# Nanobody variants against a Bacteroidota PIN domain-containing protein

An arginine stood out among the acidic and hydrophobic residues of the binding site on the target, a PIN domain-containing protein from Bacteroidota. All structures and binding outcomes described here were predicted computationally, and none was measured in an experiment.

Target sequence: MQKVILDTNVIVSALISKGPPWEILFDIVLEHKVKICISDLVLEEYVEVLSRDKFAKFKDFKANSDFIIAIIADLAIVKQPDVEINILQDKNDNKFLELAETVDADFIITGNTKHFYIDSFRETKIVTPSEYLENYRP

Starting nanobody sequence: EVQLVESGGGLVQPGGSLTLSCAASGSILSEDYYAWYRQAPGKKRELVAGIGDDGSTSYADSVKGRFTISRDNAKNSVYLQMNSLRAEDTAVYYCAVDYRGPYRERHWGQGTLVTVSS

Predicted complex (target, then binder):
Amino acid sequence: MQKVILDTNVIVSALISKGPPWEILFDIVLEHKVKICISDLVLEEYVEVLSRDKFAKFKDFKANSDFIIAIIADLAIVKQPDVEINILQDKNDNKFLELAETVDADFIITGNTKHFYIDSFRETKIVTPSEYLENYRP
Amino acid sequence: EVQLVESGGGLVQPGGSLTLSCAASGSILSEDYYAWYRQAPGKKRELVAGIGDDGSTSYADSVKGRFTISRDNAKNSVYLQMNSLRAEDTAVYYCAVDYRGPYRERHWGQGTLVTVSS
Repeated sequence: MQKVILDTNVIVSALISKGPPWEILFDIVLEHKVKICISDLVLEEYVEVLSRDKFAKFKDFKANSDFIIAIIADLAIVKQPDVEINILQDKNDNKFLELAETVDADFIITGNTKHFYIDSFRETKIVTPSEYLENYRP
Repeated sequence: EVQLVESGGGLVQPGGSLTLSCAASGSILSEDYYAWYRQAPGKKRELVAGIGDDGSTSYADSVKGRFTISRDNAKNSVYLQMNSLRAEDTAVYYCAVDYRGPYRERHWGQGTLVTVSS
């Protein structure tokens, strides 16, 4: 079974509109077709970003965010990295590489490949939601 | 089984250079991923540089432009050329390989100490 890591922007996009991020979160992750992986730092980022005031304009975003965070925390593989990885210039993104190394993730799924300017890290592929759905569906 | 032996560590002055070597033996495949990590006292082990079977490399931001990782598959060896050394580079340096067996195991060497001091 695939081990996947979701960049926070994938969760945000899934809660705003129906599209590839929505399909990955609701039709794949929540349907137990893959194993989502988190660390404490990754989960903390989900909570922090999804609580920002700029998303209040989307109906029910706070309630939906709280619900999704709770489900992810319940079903995810939770591991804490024991190494530091400082490859990416945006320090907030290196935590996803640390998690990927720790769990031997198959994919990091991100809508922001400019921040993840590498195509892979070790055995982990770094892909957009559309690329994942086109090429790597479970 | 996989065994990794690091060498080349030592005491060097700031601005100096060292070359670390890692000799691999056992069930080593050319497809394996190799990396150098380092650990200073009281800190987590951190990735310094990695090199894949396709020759792709990655470097910690703190060592870019100063360190170069390379591999020689004929000798089952991985190297770390360290230039412009600084006090903050002082650490035990570990070679690692990701074995591609069914369990995706990582194997570590014993470490080699690099001290950068006046």

Numbering is sequential along each chain and follows no antibody scheme. In the starting design, the target's arginine, R122, lay against binder Y33 and formed a salt bridge with binder D98. The binder's CDR3 arginines R100, R104 and R106 paired with target E123, D106 and E101, respectively. In the binder's framework, R45 and L47 made backbone hydrogen bonds with target E84, as did D61 with target N86. Binder Y37 rested on target V83, and binder L47 on target I85 and F121.

Each mutant was made from the best design so far and compared with it. All swaps were in the binder.

## The CDR3 arginines and the edge of CDR2

The R104I mutant was predicted to bind far worse than the starting design. Binder R104 had lain against target D104 and formed a salt bridge with target D106. The mutant could not be placed reliably, so its contacts were unknown, but a short hydrophobic side chain probably suited this acidic patch poorly.

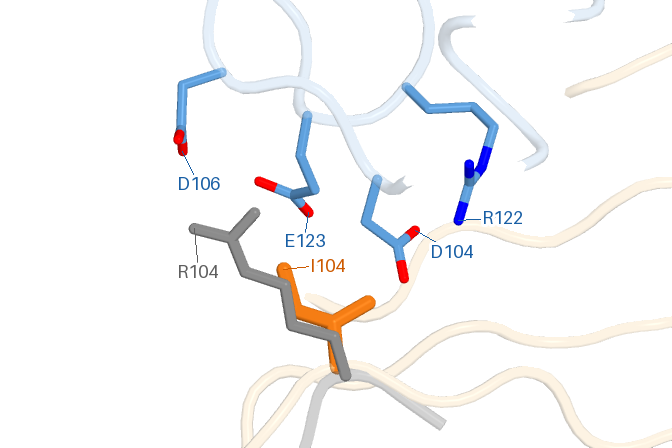
R104I is laid onto the earlier design's pose, with the old side chain in gray, the new one in orange and target D104, D106, R122 and E123 in blue. The close-ups each come from a single predicted structure, whose polar contacts are dashed; a bond that most other predictions lack is treated as absent in the text.

Y59A/R100N/R104K was a poorer predicted binder. Binder Y59 had only grazed target N86 and I87, whereas R100 and R104 had paired with target E123 and D106. Asparagine removed a positive charge, while lysine kept one but lacked arginine's broad hydrogen-bonding group. With no dependable model of the complex and three swaps made together, the loss could not be assigned to any one.

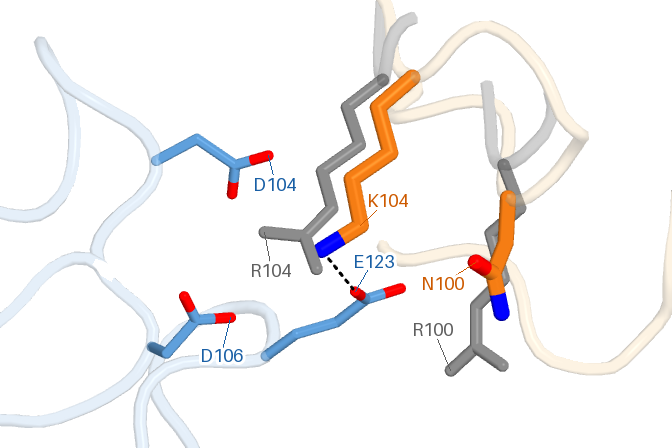
R104K and R100N are shown with target D104, D106 and E123.

With S58R, predicted binding was much weaker. The binder's serine had made only marginal contact with target I87, and the mutant's position on the target was uncertain. Target I85, I87, I118 and F121 made this neighborhood hydrophobic, so it was probably a costly place for a charged group.

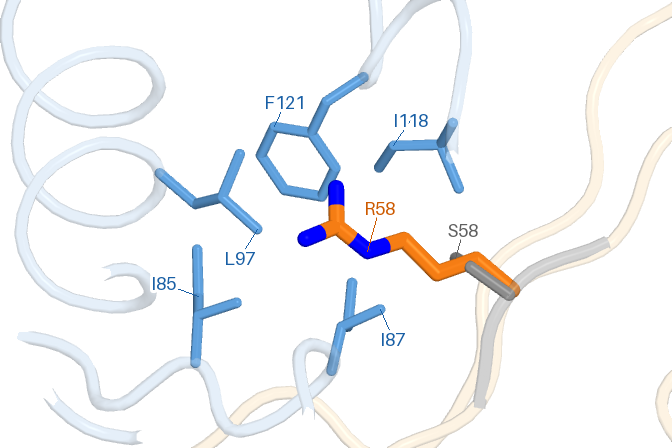
S58R is laid onto the earlier design's pose beside target I85, I87, L97, I118 and F121.

## Around target R122 and E101

Y33F/D98T/R106L was predicted to diminish binding greatly. Binder Y33 and D98 had both engaged target R122, and binder R106 had formed a salt bridge with target E101. The swaps kept an aromatic ring at position 33 but removed the charges needed for these salt bridges. No reliable pose emerged, and this mutant alone could not separate the effects.

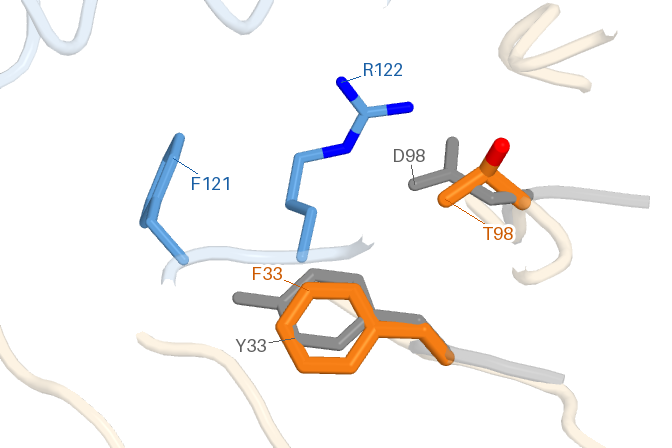
Y33F and D98T are laid onto the earlier design's pose beside target F121 and R122.

R106H was a much poorer predicted binder. The binder's arginine had rested against target E101 and paired with its charge, despite lying close to the positive target R122. Histidine is shorter and mostly neutral, so it probably could not maintain that pairing, although the complex was too uncertain to show its contacts.

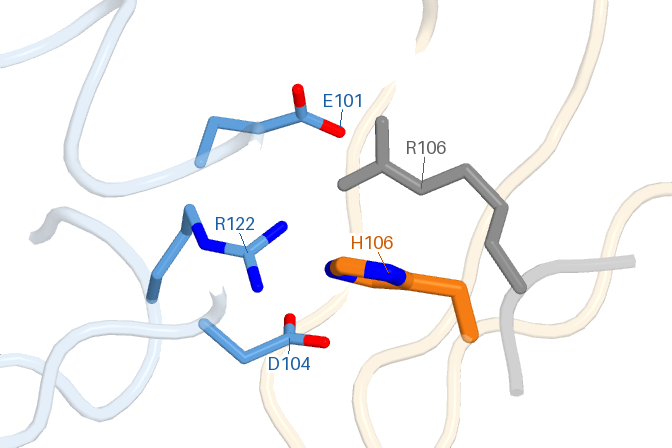
R106H is shown with target E101, D104 and R122.

D98T on its own was predicted to weaken binding sharply. Threonine lacked the negative charge with which binder D98 had met target R122, and the mutant had no trustworthy pose. This swap was thus sufficient for a large loss without Y33F or R106L, suggesting that the salt bridge helped anchor CDR3. The starting design remained the best so far.

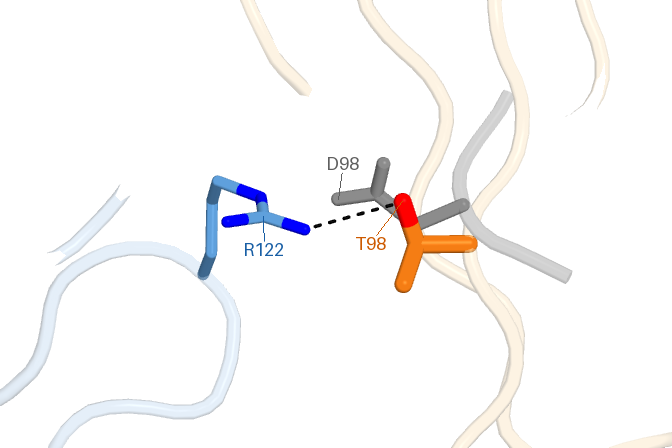
D98T is shown with target R122.

## The hydrophobic patch and neighboring loops

S58Y was predicted to bind better, and it became the best design so far. Where serine had scarcely reached target I87, tyrosine lay against target I87, I118, S120 and F121. Its ring probably helped by covering a largely hydrophobic surface that serine had left open. In the framework, binder K44 gained contact with target V83, while binder E46 no longer rested on target E84.

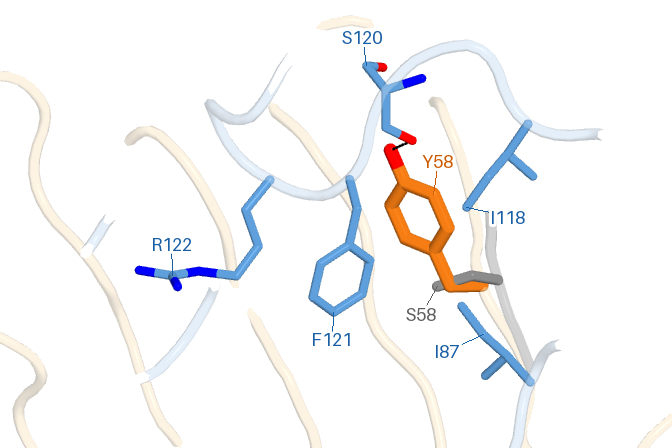
S58Y is shown with target I87, I118, S120, F121 and R122.

Adding R104H to this design made predicted binding far weaker. Binder R104 had here formed a salt bridge with target D104 and lain against both that residue and target E123. The mutant could not be positioned with confidence. As with isoleucine, the likely cause was the loss of a long, positive side chain among acidic residues.

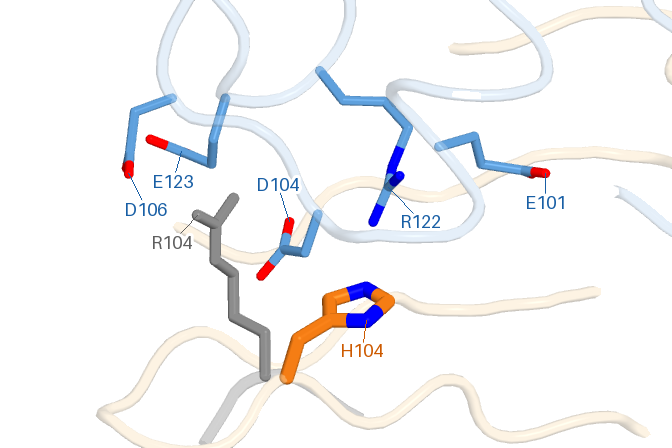
R104H is laid onto the earlier design's pose beside target E101, D104, D106, R122 and E123.

D32P, in CDR1, was predicted to boost binding and was carried forward with S58Y. Binder D32 had placed a negative charge near target E123, whereas proline made no persistent target contact. Relief of that repulsion was a plausible explanation, though proline may also have stiffened the loop. Among other shifts, binder R100 settled against target E123, and binder Y37 lost a hydrogen bond to target E101.

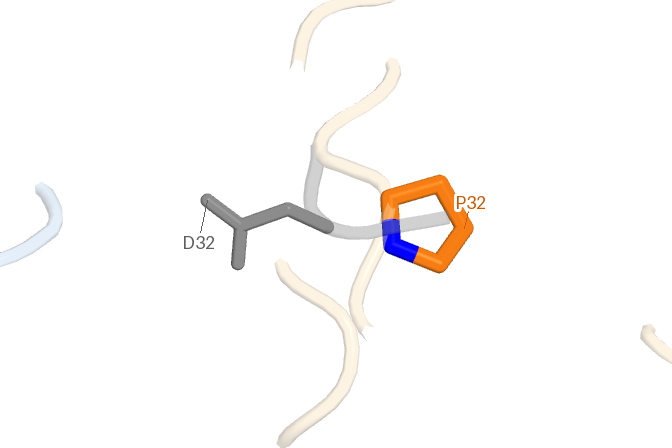
D32P is shown with the old binder laid onto the new pose and no target residue close enough to be drawn.

Y34W/G52K/Y103S was a better predicted binder, and all three swaps joined the best design so far. Binder G52 had made no lasting target contact, but K52 hydrogen-bonded to target S120 and to the backbone of target R122. Binder positions 34 and 103 had no steady contact before or after. Elsewhere, binder P32 now met target E123 and binder Y37 regained its bond to target E101, while binder E46 lost a hydrogen bond to target N86. The lysine offered the most direct explanation, but no mutant isolated it.

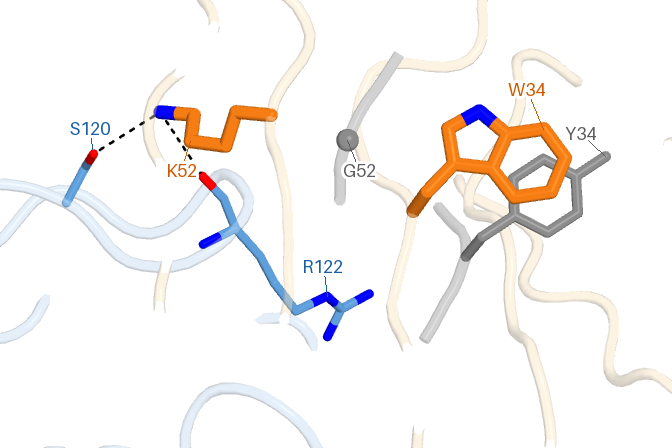
G52K and Y34W are shown with target S120 and R122.

## CDR2 and CDR3 contacts flanking target R122

The D98K mutant was predicted to bind far worse. In place of aspartate's salt bridge with target R122, lysine formed salt bridges with target E101 and D104 and hydrogen-bonded to the E101 backbone. It also pressed a positive side chain against R122. Together with D98T, this suggested that complementing the target's arginine mattered more than reaching additional acidic residues.

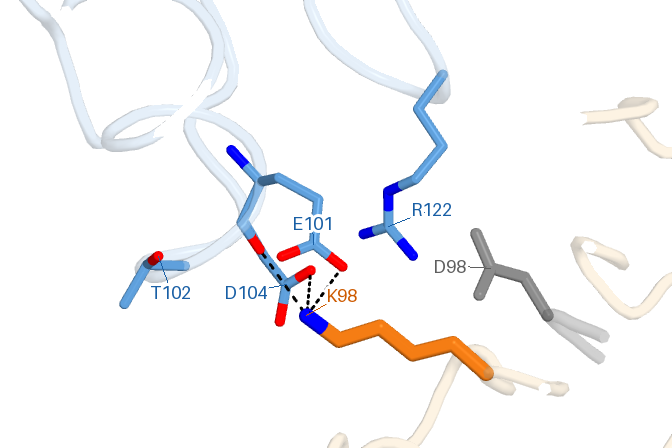
D98K is shown with target E101, T102, D104 and R122.

Y58D was predicted to diminish binding severely. In the best design so far, binder Y58 covered target I87, I118 and F121 and hydrogen-bonded to the backbone of target S120 and R122. Aspartate retained only the I87 contact, and binder K52 also lost its bond to the target R122 backbone. A short, charged side chain apparently replaced neither the ring nor the hydroxyl at its tip.

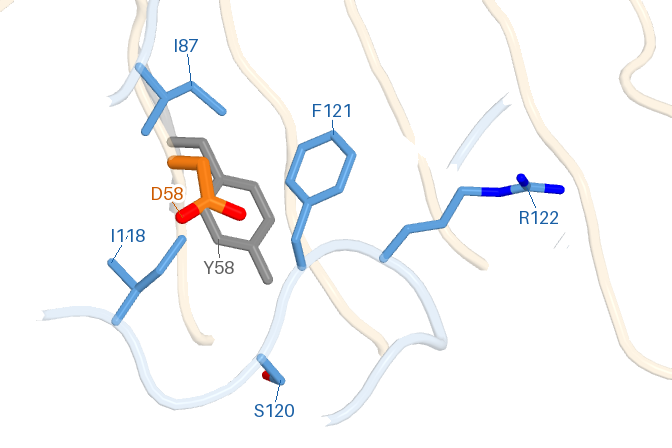
Y58D is shown with target I87, I118, S120, F121 and R122.

Predicted binding was weaker with R106Q. Glutamine only brushed target E101 and R122, where arginine had formed a salt bridge with E101. Removing the positive charge near target R122 evidently did not make up for losing that pairing, even though binder R104 gained contact with target D104.

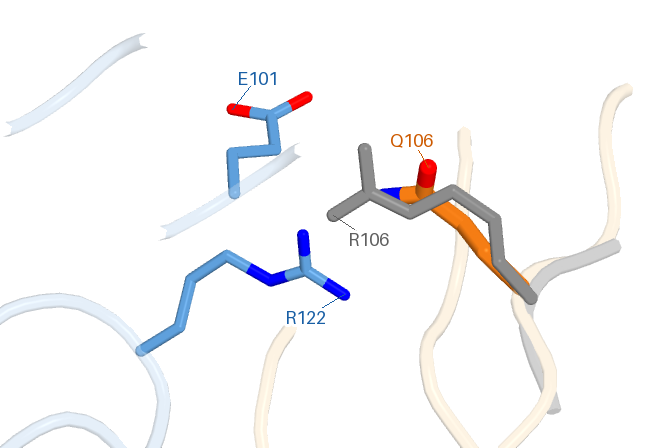
R106Q is shown with target E101 and R122.

Y58E was a far poorer predicted binder. Glutamate, longer than aspartate, reached target F121 as well as I87, but lacked tyrosine's contact with target I118 and its backbone hydrogen bonds. Binder K52 shifted its backbone bond from target R122 to S120. Arginine, aspartate and glutamate had all fared badly at binder position 58, consistent with a patch that disfavored charge of either sign.

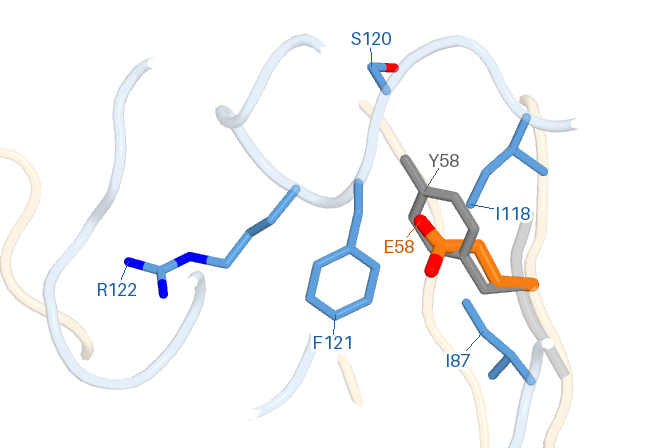
Y58E is shown with target I87, I118, S120, F121 and R122.

R106W was predicted to weaken binding. Tryptophan hydrogen-bonded to target E101 and lay against target R122, while binder Y33 gained hydrogen bonds to target E123 and the R122 backbone. However, the salt bridge with E101 disappeared, binder K52 lost its bond to the target R122 backbone, and binder Y58 lost contact with target I118. The new contacts probably did not compensate for the missing charge and the disturbance in CDR2.

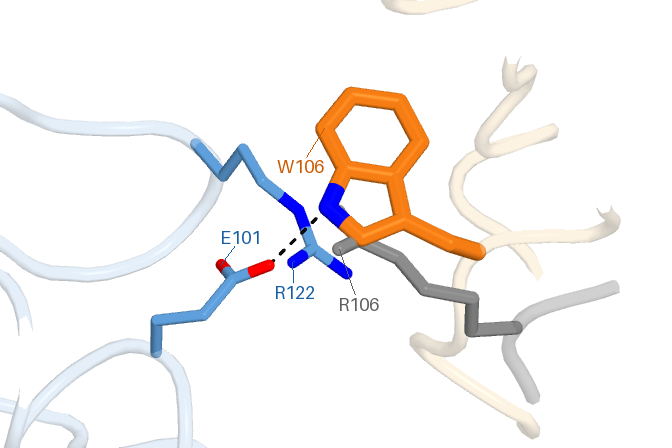
R106W is shown with target E101 and R122.

## The acidic patch at target D104 and E123

Y33A/Y59W/R104H was predicted to bind worse. Alanine gave up binder Y33's contact with target R122, and binder W59, like the tyrosine before it, only skimmed target N86 and I87. Binder H104 still touched target E123 but lacked arginine's salt bridge to it and its hydrogen bond to the target D104 backbone. Binder K52 gained a salt bridge with target D119. The earlier single swap made R104H a likely contributor to the loss, though its share here was unresolved.

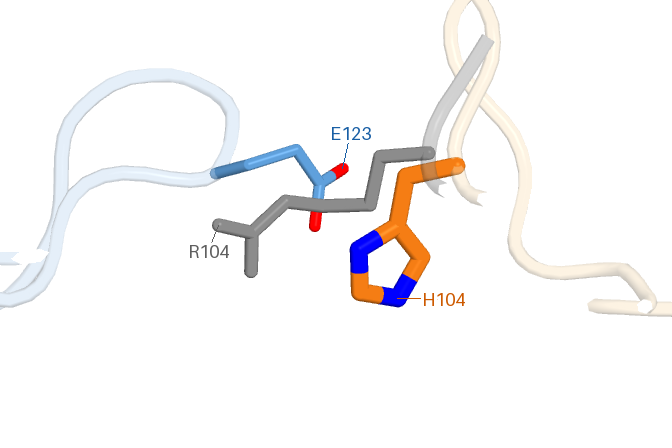
R104H is shown with target E123, with the old binder laid onto the new pose.

R104G gave weaker predicted binding. Glycine made no sustained target contact, giving up arginine's interactions with target E123 and D104. Binder K52 and Y58 also lost their hydrogen bonds to the target R122 backbone, suggesting that the effect spread to neighboring parts of the interface.

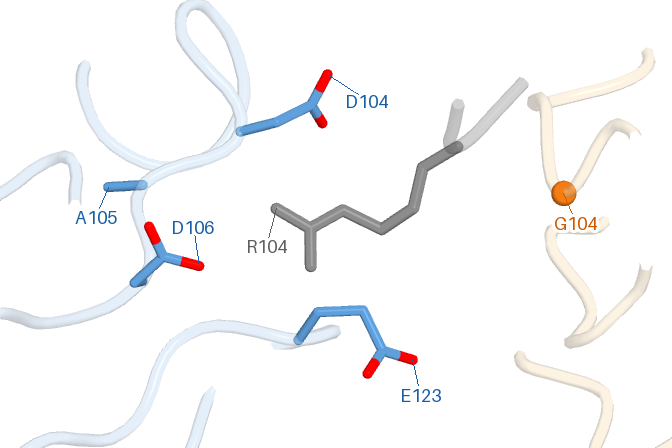
R104G is shown with target D104, A105, D106 and E123.

## The interface as a whole

The best design overall carried D32P/Y34W/G52K/S58Y/Y103S. It was predicted to bind far better than the starting design, and its interface was modelled with confidence.

Final nanobody sequence: EVQLVESGGGLVQPGGSLTLSCAASGSILSEPYWAWYRQAPGKKRELVAGIKDDGSTYYADSVKGRFTISRDNAKNSVYLQMNSLRAEDTAVYYCAVDYRGPSRERHWGQGTLVTVSS

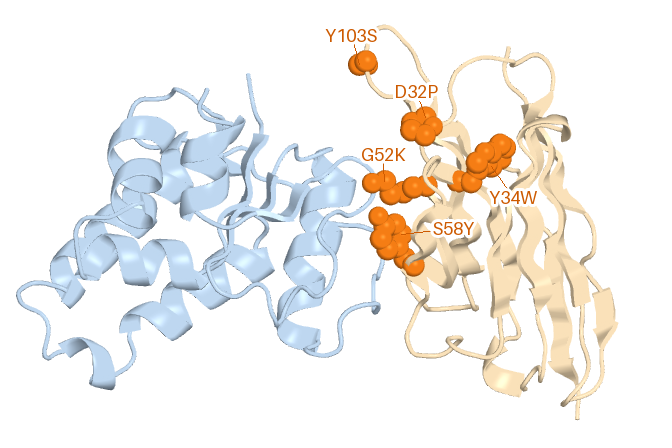
The whole final complex is shown with the target in pale blue, the binder in pale orange and the side chains that differ from the start as orange spheres.

Against this target, the predictions favored a CDR3 that matched the local charges: aspartate at binder position 98 for target R122, arginine at binder position 106 for target E101, and arginine at binder position 104 for the patch of target D104, D106 and E123. The salt-bridge partner of binder R104 varied between designs, but every mutant that replaced any of these three binder residues was a poorer predicted binder.

In CDR2, the predictions favored tyrosine at position 58, whose ring covered target I87, I118 and F121 and which also hydrogen-bonded to the target backbone. They favored proline over aspartate at binder position 32, near target E123. A hydrogen-bonding lysine at binder position 52 was supported only in combination with W34 and S103. Binder Y33 against target R122, and the framework contacts of Y37, R45, L47 and D61 along target V83 to N86, were present in both the starting and final designs but were not tested individually.

The features to avoid, according to the predictions, were charged side chains on the hydrophobic patch, an acidic residue beside target E123, a neutral or positive residue at binder position 98, and uncharged replacements for the arginines at binder positions 104 and 106.